The target is a DUF4440 domain-containing protein from Dyadobacter, or possibly one domain of it.

Target sequence: MKQLMTIFLLAIATTAFAQNNPPQPIDGTDCSNLFFKALLEEDANAISGLISNDFTVTNFNGSTIDARALQQAVTQGYIIVDSGMLTGTRTRTYGDVAIVQGIWNVSARIQNNGFNGDVAYTSVCMRSGGNWRVVTVQLTPAQ

Starting minibinder sequence: SRARSFKGLDPAGRALLAFLLDIFLTLSGGNDAAFEAAEKFVEENVDEDHREEFRRLIEEYKSQ

Modelled complex:
Amino acid sequence: MKQLMTIFLLAIATTAFAQNNPPQPIDGTDCSNLFFKALLEEDANAISGLISNDFTVTNFNGSTIDARALQQAVTQGYIIVDSGMLTGTRTRTYGDVAIVQGIWNVSARIQNNGFNGDVAYTSVCMRSGGNWRVVTVQLTPAQ
Amino acid sequence: SRARSFKGLDPAGRALLAFLLDIFLTLSGGNDAAFEAAEKFVEENVDEDHREEFRRLIEEYKSQ
């Protein structure tokens, strides 16, 4: 009786909190930072809200994947980021476009094959309709 | 987490696999152990119809 009502009320409260809107990026820098945070947290829903429909990420050798492939990699667990720290972040803003650059010190796994390193990143973020989205990311090995 | 395979290697899936191999081989320093791990990954997780394509990709990395 009392325990059943308590369990029911807690279930309602937890579902209500789960429906709260995620924080929106406050600027281009925040948009890029939240994108890498969402990768670390394996938060596919956050990633979906942070990237544009035509998002791309281009790797060290010029290979490129789109929004669908990135979201698939995260939801299927093809890549798991174990740690990732952003350092040296600098932003140049040109109206509704922000270019965010820095070093991503990452430790990750691809299907249980681990790697770590410093990755130089360039994120291009764009504000459209009042919302910042990552349009593209370029990754390069850092020295 | 359970082992996952690359299902339906349509163009996006092939691009994703090439992308992941590039990250792994580059950040691991491209040594014999990394190449062996990449070859095992392809053998274990890529369907037979696409394995040769990715074995050639790994061999190209070795040639650099």

Every structure and outcome here is computed rather than measured, with each effect judged by comparing predicted interfaces.

We begin in a binder loop with S to K at position 5, where the serine just grazes the target's Y78. The mutation is predicted to be advantageous, and we keep it. The lysine brushes the target's Y78 and Q111, but such faint contacts do not explain the gain.

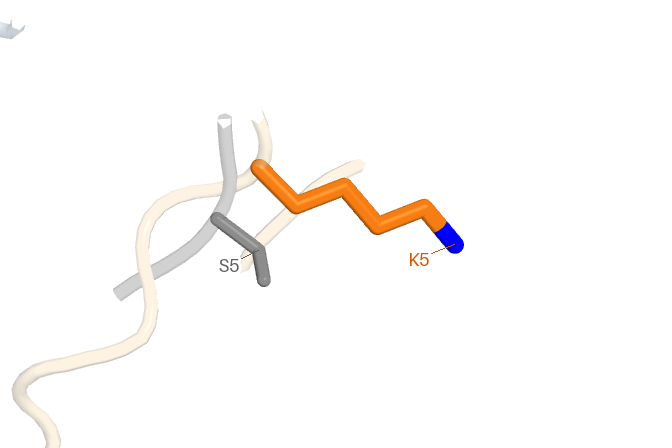
S to K at position 5, with the old side chain gray and the new one orange; target residues, blue in these close-ups, are too distant to appear here. These views use one predicted model apiece and draw its polar contacts as dashes; the discussion ignores those that don't recur across predictions.

Next comes D to S at position 22, in the binder's first helix. The aspartate lies against the target's N59, F60 and N61, hydrogen bonding to N59 and to the backbone of the other two. This variant is expected to be a weaker binder and is dropped. It has no reliable placement on the target, perhaps because serine is too short to replace a carboxylate that reaches the loop's backbone.

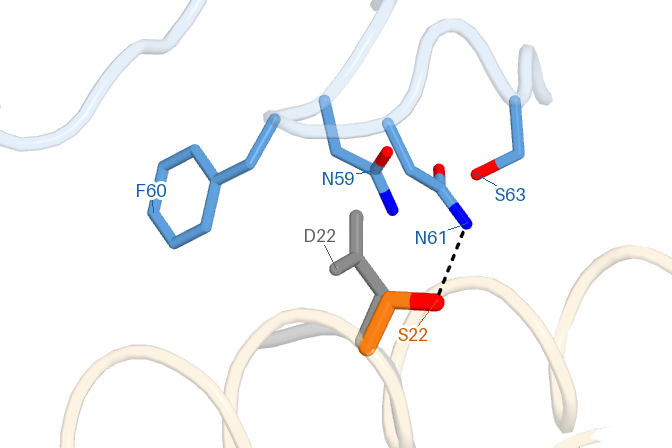
D to S at position 22, beside target residues N59, F60, N61 and S63.

Now we pair I to M at position 23 with S to N at position 28. The isoleucine rests on the target's N59 and F115, while the serine skims G114 and F115. Together they are predicted to help, and both carry forward. M23 meets the target's F60 and F115, and N28 touches F115 and hydrogen bonds to the G114 backbone, although binder D22 loses its bond to N59. Flexible methionine may fit well among aromatic rings, but either mutation could account for the gain.

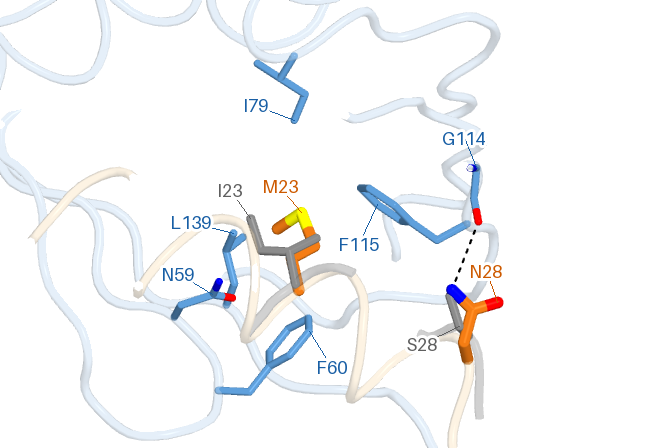
I to M at position 23 and S to N at position 28, near the target's N59, F60, G114 and F115.

This round combines A to W at position 15, F to Y at position 19 and L to F at position 20. A15 lightly touches the target's T64 and I65. F19 covers V57, N59 and I65, with a backbone hydrogen bond to N59, and L20 sits against I79 and I110. The set is predicted to be severely damaging and is discarded. No convincing complex emerges. Every side chain grows, so crowding is plausible, though we cannot say where.

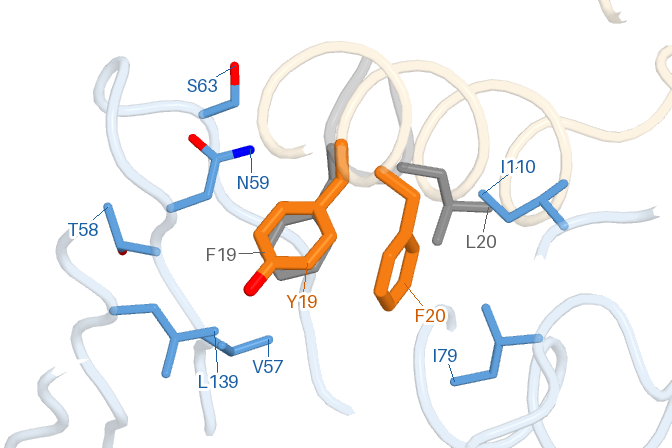
F to Y at position 19 and L to F at position 20, among target residues V57, N59, I79 and I110.

In the binder's second helix we try N to D at position 45, where the asparagine only just reaches the target's Q111. We expect a weaker binder, so asparagine stays. The aspartate makes no lasting contact, and binder F24 slips off the target's G114. The added charge may be unwelcome, but the contacts offer little explanation.

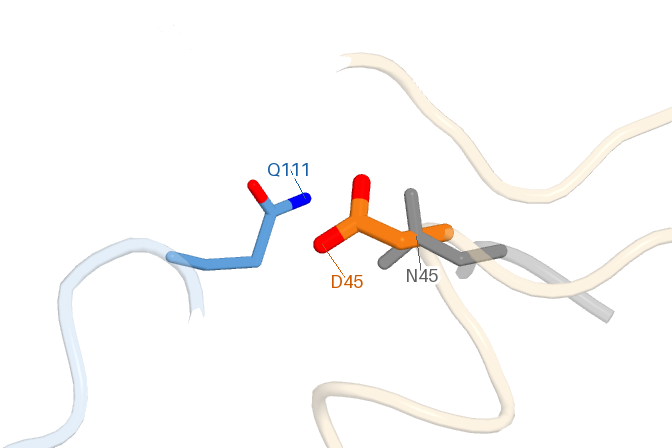
N to D at position 45, near the target's Q111.

Back in the first helix, we make L to A at position 16. The leucine leans on the target's A73 and Y78. Trimming it is predicted to be advantageous, giving a new best design so far. Alanine contacts A69 and Y78, binder L9 reaches Y78, binder A12 reaches A69, and binder D10 hydrogen bonds to Q72, while D22 loses some of its hold on N59 and F60. Replacing leucine with a methyl group probably lets this end of the helix settle closer.

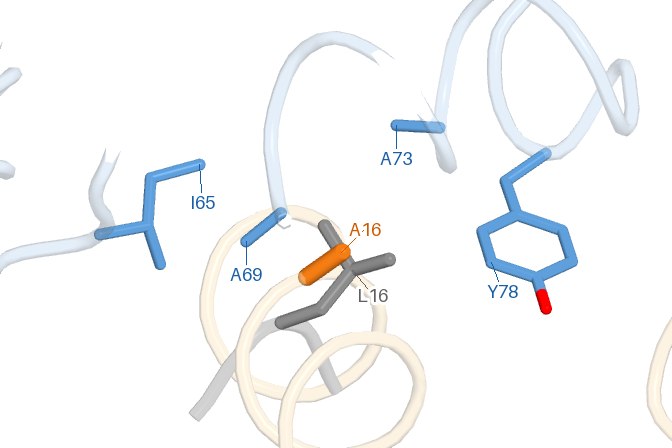
L to A at position 16, facing target residues I65, A69, A73 and Y78.

We next combine N to K at position 31 with N to D at position 45. N31 is a loop residue with no regular partner on the target, whereas N45 now hydrogen bonds to the target's Q111. The pair is expected to hurt badly, and neither is kept. The binder cannot be placed with confidence. D45 was already unfavorable alone, but on an earlier design, so the lysine's share is unclear.

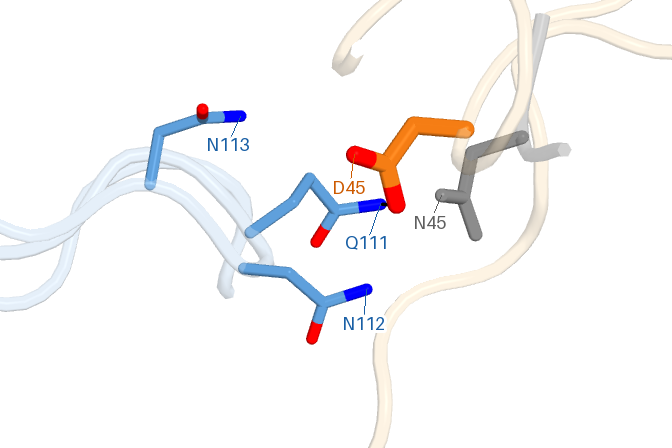
N to D at position 45, alongside the target's Q111, N112 and N113.

Consider D to I at position 10. This loop aspartate forms a salt bridge with the target's R68 and a hydrogen bond with Q72. The prediction is a much weaker binder, and D10 remains. Isoleucine still touches Q72 but can make neither polar interaction, and farther away binder N28 loses its bond to the target's G114. The charge pairing with R68 appears to be an important anchor.

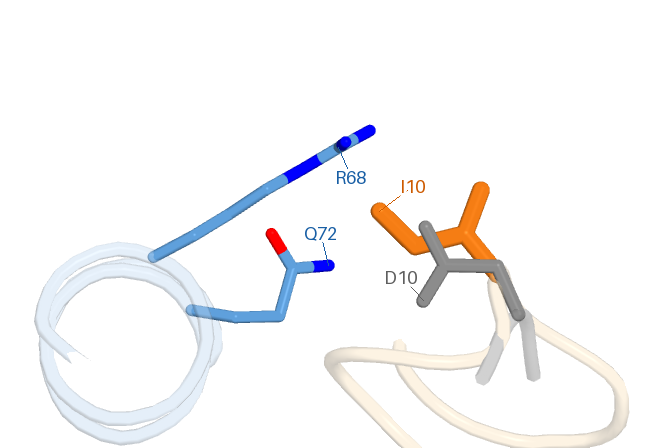
D to I at position 10, with target residues R68 and Q72.

Then come A to Q at position 12 and N to M at position 28. The alanine nestles against the target's R68 and A69, and the asparagine bonds to the G114 backbone. These mutations are predicted to be damaging and are set aside. Q12 keeps only R68, and binder D10 loses its bond to Q72. M28 touches F115, but its side chain cannot replace the amide's hydrogen bond. Either crowding at 12 or lost polarity at 28 could be responsible.

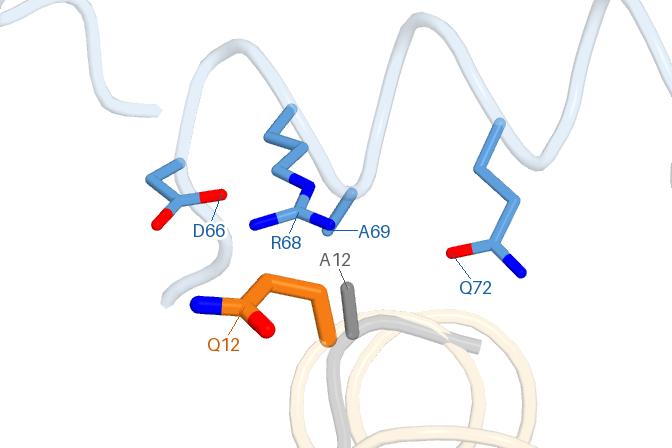
A to Q at position 12, near the target's D66, R68, A69 and Q72.

Our next pair is K to S at position 5 and M to Q at position 23. The lysine brushes the target's Q76, G77 and Y78, and the methionine lies against F60 and F115. A far weaker binder is expected, so we keep both existing residues. The model finds no dependable binding arrangement. A polar amide probably suits that aromatic patch poorly, though undoing the earlier gain at position 5 may also contribute.

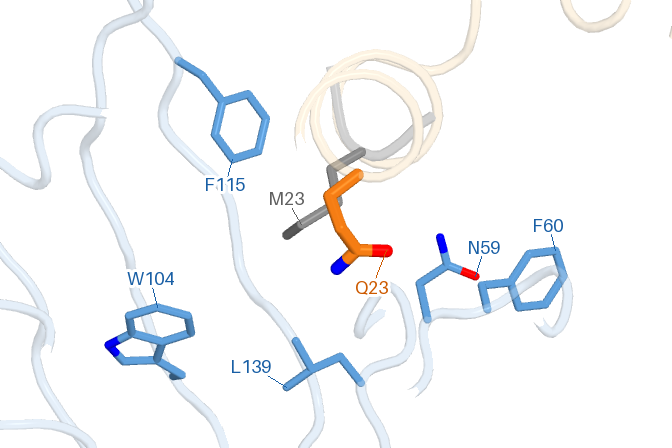
M to Q at position 23, among target residues N59, F60, W104, F115 and L139.

Here we make F to A at position 19, L to Q at position 20 and A to W at position 37. F19 spans the target's V57, T58, N59 and I65, L20 contacts Y78, I79 and I110, and A37 grazes N113. The combination is predicted to hurt greatly and goes no further. Its position on the target is uncertain. Stripping hydrophobic surface from the middle of the interface is a likely cause, but the bulky tryptophan could interfere too.

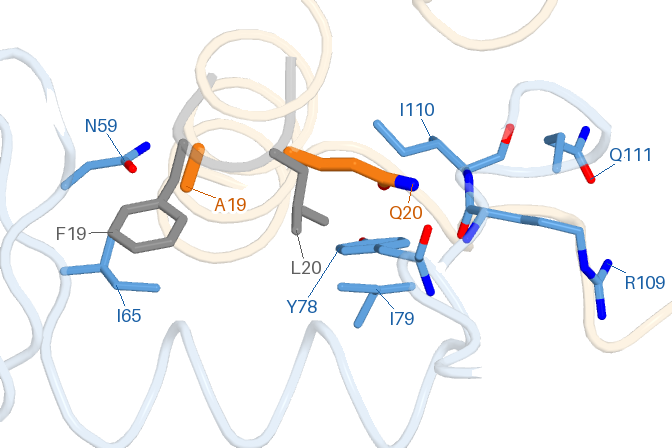
F to A at position 19 and L to Q at position 20, overlaid on the earlier design's pose near the target's N59, I65, Y78, I79 and I110.

We turn to L to I at position 17, where the leucine makes glancing contact with the target's I110. The swap is predicted to be damaging, and leucine stays. Isoleucine rests on Y78 and binder D22 regains backbone bonds to F60 and N61, so the contacts do not explain the loss. One possibility is that a side chain branched so near the backbone suits the helix less well.

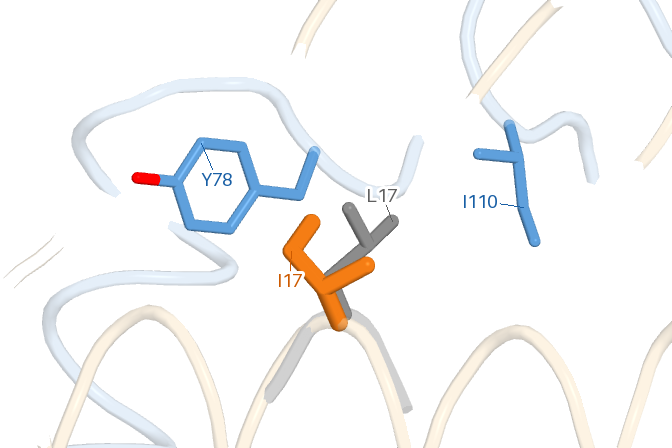
L to I at position 17, with the target's Y78 and I110.

This round brings G to S at position 29, G to N at position 30 and F to L at position 41. Neither loop glycine has a consistent target contact, while F41, in the second helix, meets the target's I110 and Q111. The result is expected to be a stronger binder, and all three join the best design so far. The loop still stays clear, and L41 keeps the same partners. Binder D22 recovers contact with N59 and F60, while A16 loosens from A69 and Y78. A stiffer loop or a better fit at 41 might explain the gain, but we cannot separate them.

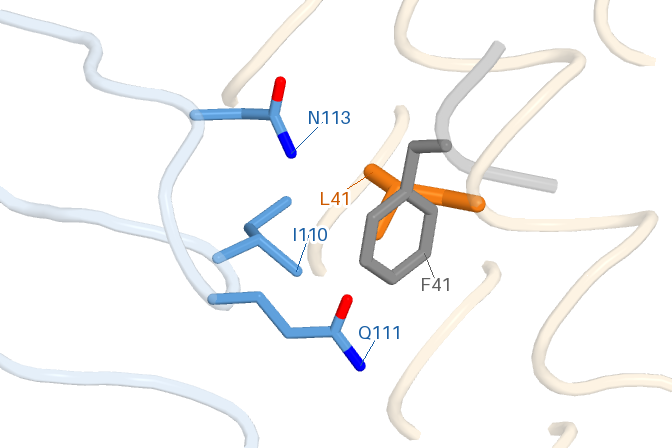
F to L at position 41, beside target residues I110, Q111 and N113.

In the binder's third helix we try R to A at position 56, where the arginine has no persistent contact with the target. The mutation is predicted to be tolerated, with essentially no change, and is not adopted. Alanine also stays off the target, which suggests this side chain matters little to the interface.

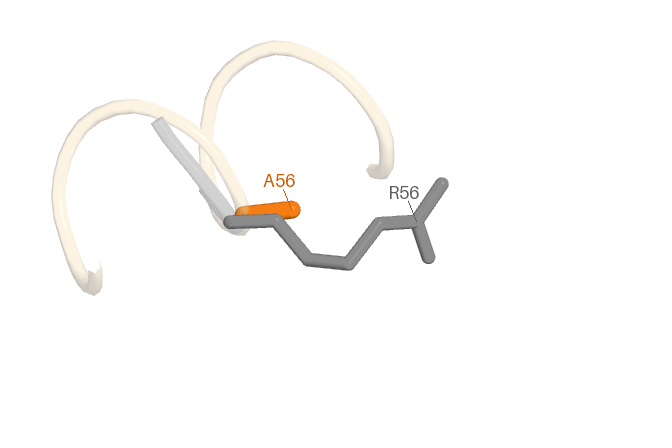
R to A at position 56, with no target residue near enough to show.

We return to N to D at position 45, this time on the updated design, where N45 hydrogen bonds to the target's Q111. It is expected to hurt, and we retain asparagine. Aspartate preserves a bond to Q111, and the binder's N-terminal loop gains contacts, but binder D10 and N28 lose their bonds to the target's Q72 and G114. Across these backgrounds, a negative charge here seems to unsettle other parts of the interface.

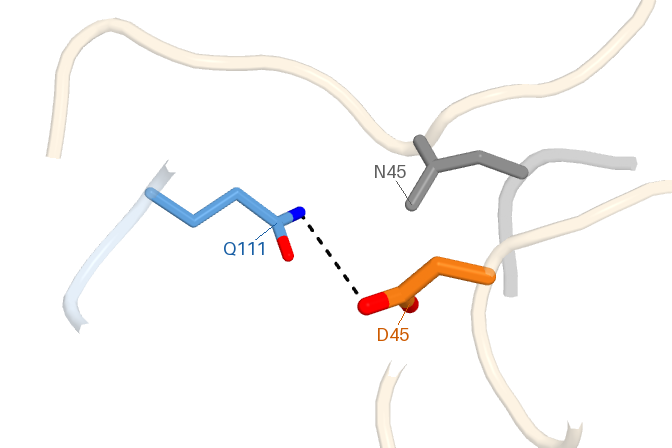
N to D at position 45, next to target residue Q111.

Now take A to G at position 16 with L to I at position 27. The alanine lightly touches the target's I65, A69, A73 and Y78, and the leucine lies on F60, F115 and N116. We predict a much weaker binder and reject the pair. The binder shifts: I27 leaves F60 for G117 and V119, G16 makes only faint contacts, and D10 loses its bond to Q72. Glycine may destabilize the helix, or isoleucine's shape may displace it.

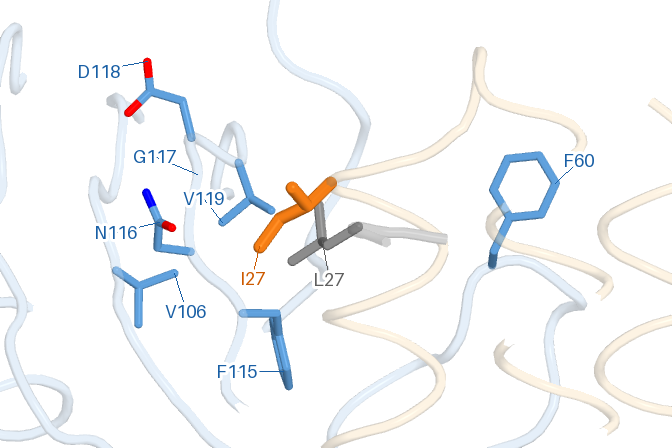
L to I at position 27, near the target's F60, F115, N116, G117 and V119.

We also try F to Y at position 19 with L to I at position 41. F19 lies across the target's V57, T58, N59 and I65, and L41 against I110 and Q111. These mutations are predicted to be damaging and are left out. Y19 keeps the backbone bond to N59 but loses T58, while I41 trades Q111 for N113. The added hydroxyl or the altered branching may fit less well. Since this complex holds together, tyrosine alone probably did not cause the earlier collapse of the variant with W15 and F20.

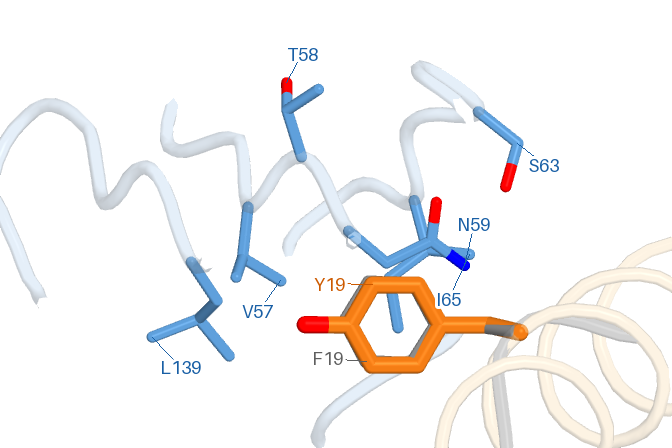
F to Y at position 19, with target residues V57, T58, N59 and I65.

The best design overall carries K5, A16, M23, N28, S29, N30 and L41. It is expected to be a much stronger binder than the start, and its interface is predicted with confidence.

Final sequence: SRARKFKGLDPAGRAALAFLLDMFLTLNSNNDAAFEAAEKLVEENVDEDHREEFRRLIEEYKSQ

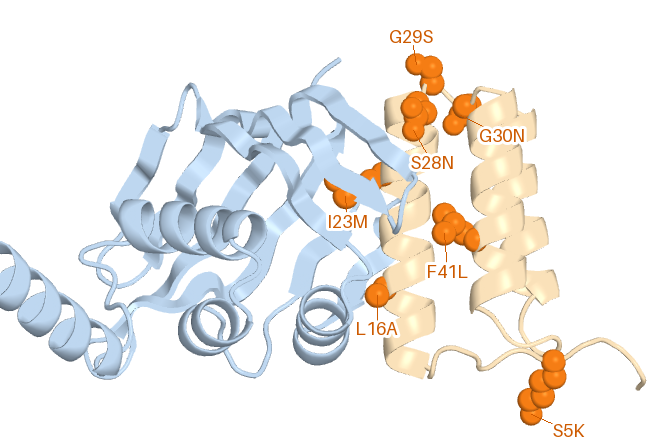
The whole final complex, with the target pale blue, the binder pale orange and the side chains that differ from the start as orange spheres.

For this target, the predictions favor a helix with a hydrophobic face. Binder F19 covers the target's V57 to N59 and I65, L20 meets Y78, I79 and I110, and M23, F24 and L27 gather around F115, with M23 and L27 also reaching F60. Leucine at 41 adds contact with I110 from the second helix. Much of the evidence for these choices comes from combined mutations, so individual preferences remain tentative.

Around that face, the predictions favor well-placed polar groups: binder D10 for the target's R68 and Q72, D22 for the F60 and N61 backbone, N28 for the G114 backbone and neutral N45 for Q111. Alanine appears to suit positions 12 and 16, close to the target's helix. The changes to avoid are removing either anchoring aspartate, putting aspartate at 45 or isoleucine at 17, and, less certainly, adding polarity or considerable bulk to the hydrophobic face or placing glycine at 16.